The target is the chi subunit of DNA polymerase III from Gammaproteobacteria.

Target sequence: MNQGCFYLLPDHAGPDAPEQLACRLATDAYRQGLGVFIHTRDQAQAEALDELLWQQSPDSFVAHNLQGEGPRQGAPVVIGWQAPHQGRPLLINLAPQAPAFARRFNRLLDFVPPDEAGKQLARERFKAYRQAGVELTTAPAPSQTEDA

Starting antibody Fv, numbered sequentially along each chain: VH: EVQLQESGPSLVKPSQTLSLTCSVTGDSVTRIRWSWIRKFPGNKLEYMGYISLSGKAYYHPSLKSRISITRDTSKNQHYLQLSSVTTEDTATYYCANFFASYWGEGTLVTVSA VL: DIVLTQSPATLSVTPGDSVSLSCRASQSIGGGLHWYQQKSHESPRLLIKYANMLESGIPSRFSGSGSGTDFTLSINSVETEDFGMYFCQQQRHRLMTFGGGTKLEIK

A model of the two together, with the target as the first chain:
């Protein structure tokens, strides 16, 4: 059974909050030895994520590459905007449409942005994943809230 | 399946521009980032720079004023130009993918009067 | 700039020996280190990616370890085809650098 989670971004989330959270989730998965494919809407978003991961401190090092660029088997974390050749356990989706290849992954993570247009697209992705047989939950996004 | 082949002159005079071509077969020059690496006499390797997916080039600081990396998508090639060469630029020049997991055969370029 | 210092510069061994090659980074690079082999008249060949991940098609006698600043390439029971140059390369930054190399030669 494929499983998925939609993270609910807070109302005041900045425009880059999905990308920042994706890097944190990929870092957590990498630390657990779990392979990740981060699916982006386009090349520009993939390059932005590549740069964000490079900017992380050495204590948060994540072995990653853009799709097709790495060593023969790729890095543990791969970022791309096209269907992957190789399977990985975890999909993190940042694209507006549900990827047709989502069923290839044991788990998937997706995001619900705070704006209404983004929420509408997220509802469409949720529906598409459910129709593909993915068991879905929702959760609040892990917060950067500094003060309680 | 992916093959990289360097081509260009084997001898270049000091102060001229060294121009090399990397021909890519089995892949697209726009699918990934591509790089140039050289090996000096004495077995020292130097990463020279790369061309990004969008076509922007990034260069090692020691070469920044003299180097240009470009591509031609219709010919499926990418190129190295190194200006104002000296005998210190004598090396074997390789093209490779960005992560240097696939390398061309290399081409020796001698800079000599 | 991140400087990689490889030691020893030359290592003379008999086939069947087990060896370790060292690479030290001038600052922490996490796990962003690769190892290459270059035999005479060949292009460099990737052996180990990200400090400890064996590249596909590379014999299991090769292994890598380390994180931060100190990294080791180990060859368990050196074979005659293993002689040549070994380079480390950092990929902590997009503009990579190489170590000076270790020559592995027959005693």

The structures and binding effects here are computed estimates, which only experiments could confirm.

The first step applies light-chain Gly31→Gln + Glu55→Gln + Ser56→Thr to the starting design, our initial template, and predicted binding is about the same. Gln31 hydrogen-bonds to target Tyr30 and rests on Phe61, but Gln55 loses the glutamate's hydrogen bond to the target's Arg72 backbone, and Thr56 makes no lasting contact. Gains and losses may cancel, and the template stays.

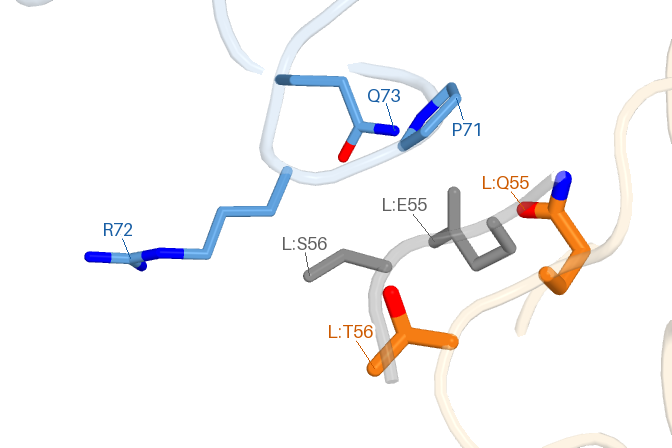
Light-chain Glu55→Gln + Ser56→Thr beside target Pro71, Arg72 and Gln73, with old side chains gray, new ones orange and target residues blue. Throughout, dashed lines are the polar contacts of just the one model drawn; the text goes by what most predictions agree on, which may be fewer bonds.

Heavy-chain Ser101→Tyr + Tyr102→Arg, in CDR-H3, is predicted to be tolerated, without gain. Tyr101 keeps the serine's contacts with target Gly70 and Pro71 and adds a hydrogen bond to the Glu69 backbone, while Arg102 finds no steady partner. Neither swap is kept.

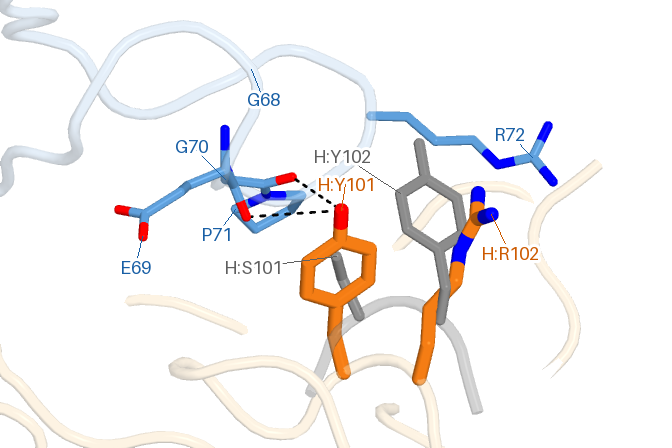
Heavy-chain Ser101→Tyr + Tyr102→Arg along target residues Gly68 to Arg72.

With heavy-chain Tyr102→Asp + light-chain Ser56→Val, computed binding goes up. Ser56 only grazed target Arg72 and Gln73, whereas the nonpolar valine packs against Gln73, and heavy-chain Phe99 now reaches target Pro71. Asp102 has no stable contact, so packing is the likelier explanation, though the swaps are not separated. This becomes the template.

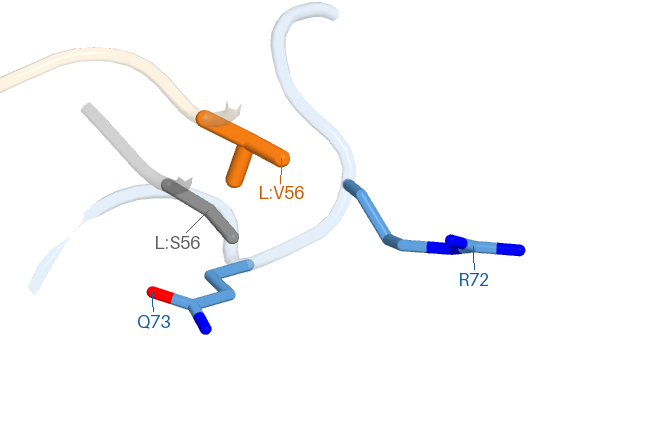
Light-chain Ser56→Val next to target Arg72 and Gln73.

Light-chain Gly32→Thr + Met53→Trp is predicted to be severely damaging. Gly32 lay at the edge of target Phe61, and Met53 rested on Pro76. Both replacements add bulk, so crowding is plausible, but the variant has no reliable bound structure to inspect. The template stands.

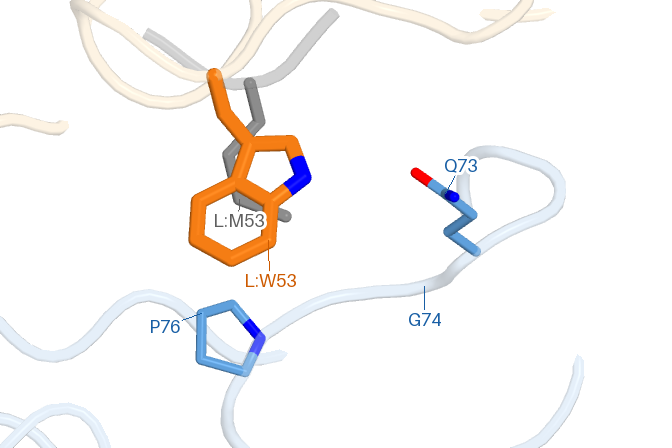
Light-chain Met53→Trp near target Gln73, Gly74 and Pro76.

Next comes heavy-chain Leu53→Arg + light-chain Tyr50→His, and predicted binding is far weaker. Leu53 lay against target Gln43, Glu47 and Trp81, while Tyr50 covered Phe61, Ala63 and Ala75 and hydrogen-bonded to the His64 backbone. A charge and a smaller polar ring may serve these packing roles poorly. The model cannot place the variant with confidence, and it is dropped.

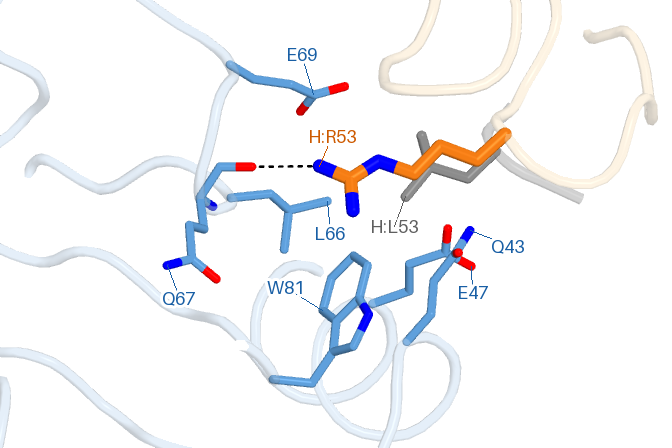
Heavy-chain Leu53→Arg among target Gln43, Glu47, Leu66, Glu69 and Trp81.

At the same positions, heavy-chain Leu53→Val + light-chain Tyr50→Leu sends computed binding sharply down, again leaving the complex uncertain. Both side chains are nonpolar but smaller than the originals, which suggests that reach or shape matters at one site or both. The template is unchanged.

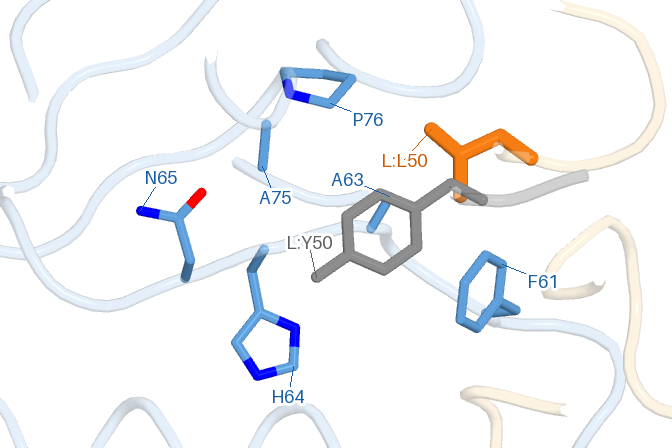
Light-chain Tyr50→Leu facing target Phe61, Ala63, His64, Ala75 and Pro76.

For heavy-chain Arg33→Met + Ser101→Met + light-chain Arg94→Tyr, predicted binding is much weaker. Arg33 formed salt bridges with target Asp50 and Glu69, Ser101 touched Pro71, and Arg94 paired with Glu51 while leaning on Trp54. Two positive charges vanish from an acidic surface, but with no dependable structure, no single swap can be blamed. All three are discarded.

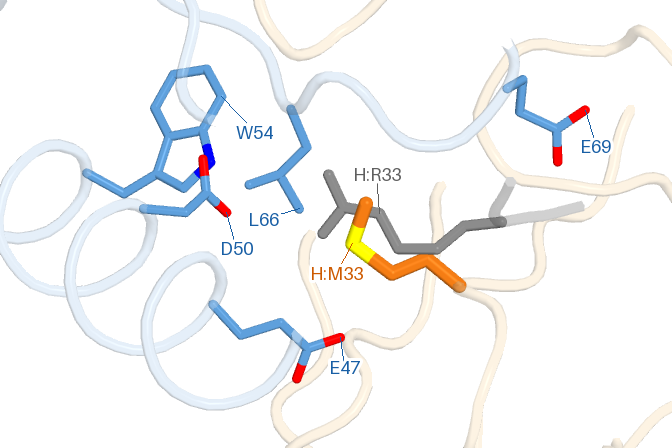
Heavy-chain Arg33→Met near target Glu47, Asp50, Trp54, Leu66 and Glu69.

Light-chain Arg92→Lys + Arg94→Glu, in CDR-L3, is predicted to be damaging. Arg92 hydrogen-bonded to the backbone of target Trp54 and Gln56 and packed on Pro58. Lysine keeps the charge yet holds none of these contacts, perhaps for lack of arginine's broad guanidinium group. Glu94 also disengages, as expected of an acid facing target Glu51. The template keeps both arginines.

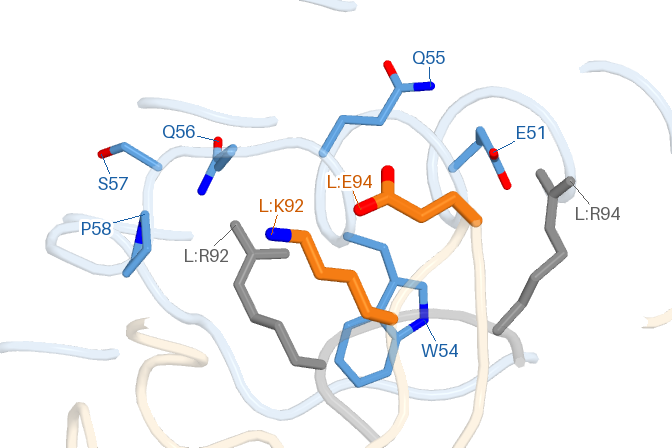
Light-chain Arg92→Lys + Arg94→Glu beside target Glu51 and Trp54 to Pro58.

Computed binding goes down steeply with heavy-chain Phe98→Leu + light-chain Gly30→Ser + Arg94→Tyr. Phe98 only brushed target Trp54 and Glu69, and Gly30 was similarly marginal at Pro58 and Phe61. Losing Arg94's salt bridge is the most obvious cost, although no trustworthy complex emerges to confirm it. These swaps are set aside.

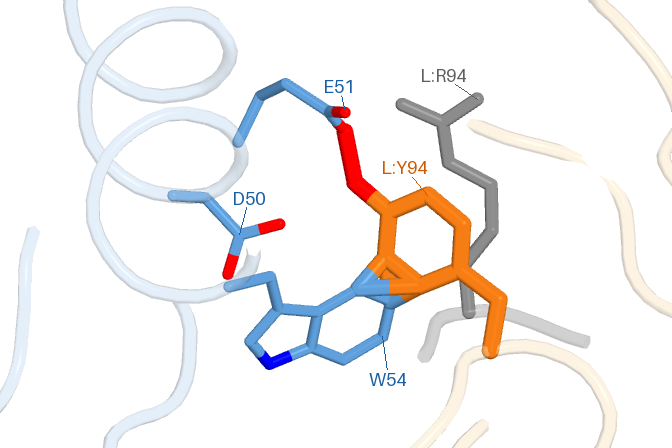
Light-chain Arg94→Tyr opposite target Asp50, Glu51 and Trp54.

Heavy-chain Arg31→Thr + Arg33→Leu + light-chain Val56→Gly is predicted to be highly damaging. Arg31 hydrogen-bonded to the target's Gly68 backbone, Arg33 bridged Asp50 and Glu69, and Val56 packed on Gln73. Disturbing all three together may be too much, but the binding mode is unresolved and so is the cause. The template remains.

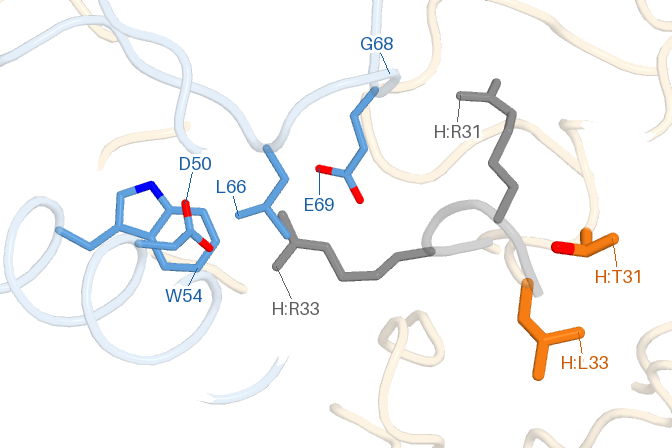
Heavy-chain Arg31→Thr + Arg33→Leu laid onto the template's pose, near target Asp50, Trp54, Leu66, Gly68 and Glu69.

Light-chain Ile29→Leu + Val56→Ile leaves predicted binding essentially level. Position 29 skims target Phe61 either way, and the longer Ile56 adds Arg72 to its contact with Gln73. These conservative swaps appear interchangeable with the originals and are not adopted.

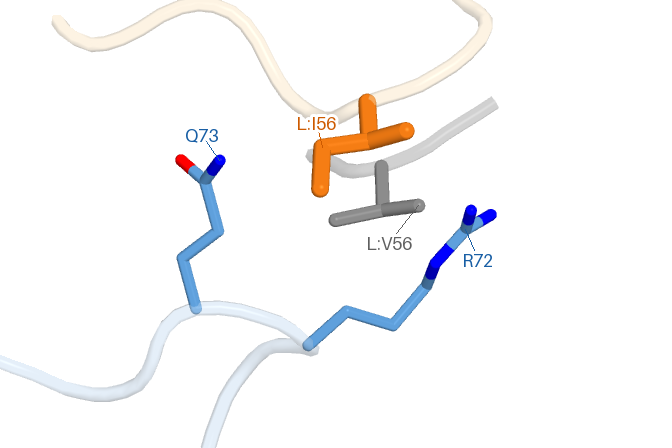
Light-chain Val56→Ile beside target Arg72 and Gln73.

After heavy-chain Ser101→Gln + light-chain Ile29→Lys + Arg94→His, predicted binding is weaker. Gln101 extends from target Pro71 to Arg72, and Lys29 remains peripheral. The shorter, mostly neutral His94 loses the salt bridge to target Glu51. Light-chain His93 steps in at Glu51 and Trp54, apparently not enough, while Arg92 loses its bond to target Gln56 and Tyr50 leaves Phe61. We keep the template.

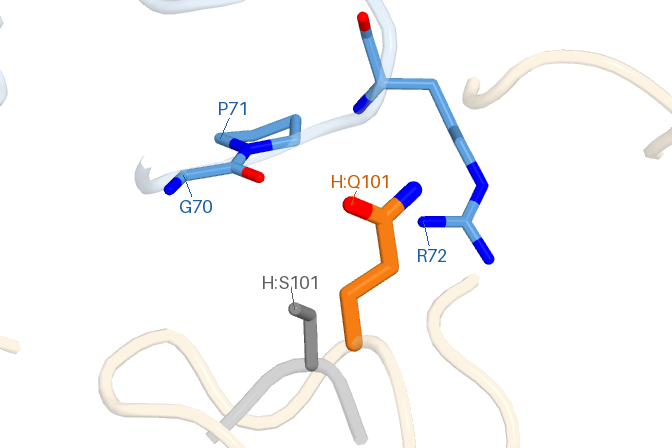
Heavy-chain Ser101→Gln near target Gly70, Pro71 and Arg72.

Light-chain Tyr50→Trp, in CDR-L2, is predicted to be advantageous. Tryptophan covers the same target residues, Phe61, Ala63 and Ala75, and gives up the hydrogen bond to the His64 backbone. Because this swap is made alone, the gain belongs to it. A broad aromatic face seems to matter more here than the hydroxyl, consistent with the poor showing of the histidine and leucine variants. Trp50 joins the template.

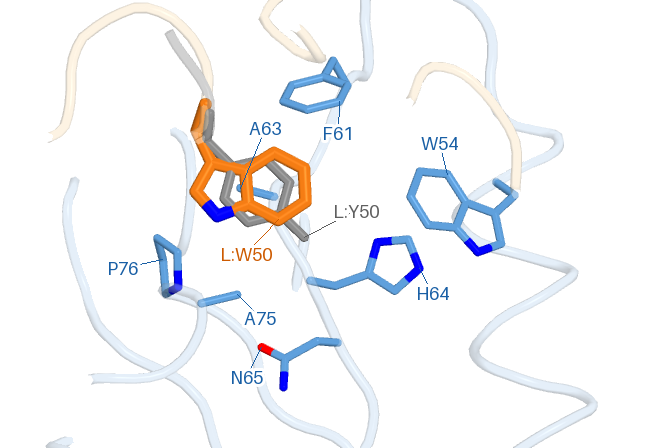
Light-chain Tyr50→Trp amid target Trp54, Phe61, Ala63, Ala75 and Pro76.

With heavy-chain Arg31→Ala + light-chain Arg94→Ile, computed binding goes down. Alanine loses the hydrogen bond and packing at target Gly68, although heavy-chain Ile32 takes up the packing. Isoleucine cannot form a salt bridge with target Glu51 and hardly reaches it. Either polar loss could explain the decline, and neither swap is retained.

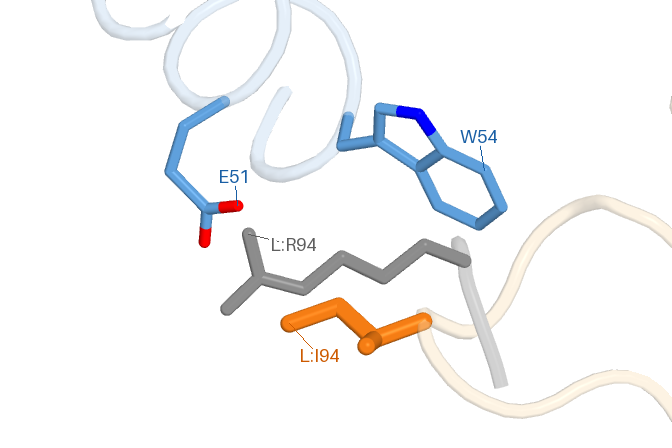
Light-chain Arg94→Ile near target Glu51 and Trp54.

Predicted binding is weaker for heavy-chain Ser101→Leu + light-chain Arg92→Trp + His93→Thr. Leu101 packs more closely on target Gly70 and Pro71, and Thr93, like the histidine, just grazes Trp54. Trp92 spreads over target Ser57, Pro58 and Phe61 but forfeits arginine's backbone hydrogen bonds. Heavy-chain Arg31 and Arg33 also lose some packing. Added nonpolar contact seemingly fails to repay these losses, so the template holds.

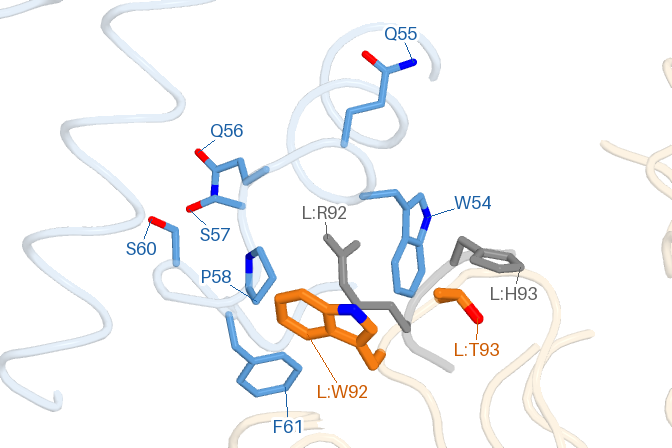
Light-chain Arg92→Trp + His93→Thr beside target Trp54, Gln56, Ser57, Pro58 and Phe61.

Heavy-chain Asp102→Trp + light-chain Gly31→Met + Lys49→Leu makes computed binding go up. Met31 settles on target Phe61, which glycine scarcely reached. In the framework, Leu49 adds target Gly70 to the Pro71 contact and removes a charge from beside that nonpolar ring. Trp102 has no steady contact, and heavy-chain Phe99 shifts from target Pro71 to Asn65 and Glu69. Better hydrophobic packing probably helps, and all three swaps enter the template.

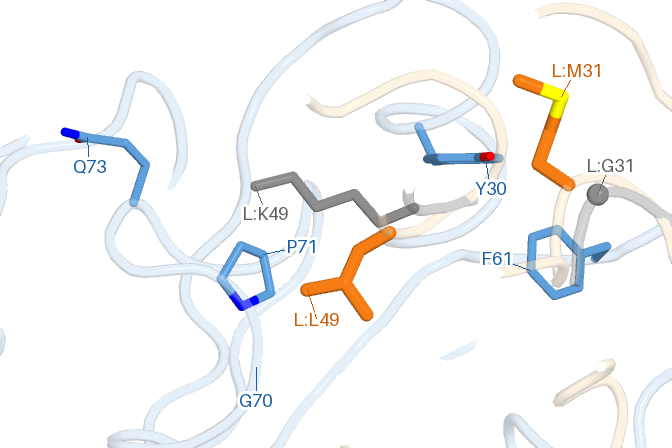
Light-chain Lys49→Leu + Gly31→Met with target Tyr30, Phe61, Gly70, Pro71 and Gln73.

With heavy-chain Arg33→Ala + Phe99→Met, predicted binding is stronger. Ala33 surrenders the salt bridges to target Asp50 and Glu69 and simply packs on Glu69. Flexible Met99 keeps target Asn65 and Gly70 and trades Glu69 for Pro71. Heavy-chain Leu53 leaves target Gln43 and Trp81 for Glu69, adding a backbone hydrogen bond, and Ser54 bonds to target Glu47. The smaller side chains may let the loops reseat. Arg33's salt bridges are thus dispensable in this setting, and both swaps are kept.

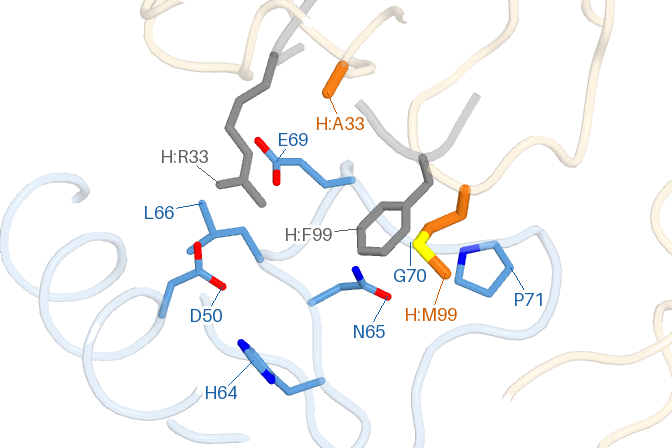
Heavy-chain Phe99→Met + Arg33→Ala near target Asp50, Asn65, Glu69, Gly70 and Pro71.

This template is the best design overall, with a confidently modelled interface and far stronger predicted binding than the start. It carries heavy-chain Ala33, Met99 and Trp102, and light-chain Met31, Leu49, Trp50 and Val56.

Final sequence: VH: EVQLQESGPSLVKPSQTLSLTCSVTGDSVTRIAWSWIRKFPGNKLEYMGYISLSGKAYYHPSLKSRISITRDTSKNQHYLQLSSVTTEDTATYYCANFMASWWGEGTLVTVSA VL: DIVLTQSPATLSVTPGDSVSLSCRASQSIGMGLHWYQQKSHESPRLLILWANMLEVGIPSRFSGSGSGTDFTLSINSVETEDFGMYFCQQQRHRLMTFGGGTKLEIK

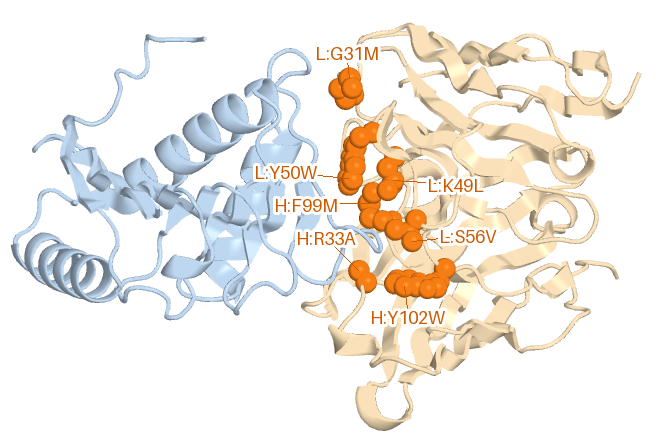
The final complex, with the target pale blue, the binder pale orange and side chains that differ from the start as orange spheres.

The predictions favor a large aromatic at light-chain 50, covering target Phe61, Ala63, Pro71, Ala75 and Pro76, with methionine at light-chain 31 also on Phe61. Along the target's Glu69 to Gln73 loop they favor nonpolar side chains: heavy-chain Ala33, Leu53, Met99 and Trp102, which packs on Arg72 in the final model, and light-chain Leu49 and valine or isoleucine at 56. Most of these were tested in combination, so their individual shares are uncertain.

They also favor two light-chain arginines: Arg92 for the backbone of target Trp54 and Gln56, and Arg94 for the acidic Asp50 and Glu51. Every variant replacing either has weaker predicted binding. The predictions argue against losing these, and more tentatively against shrinking light-chain 50, replacing heavy-chain Arg31 or Leu53, or enlarging light-chain 32 and 53 together.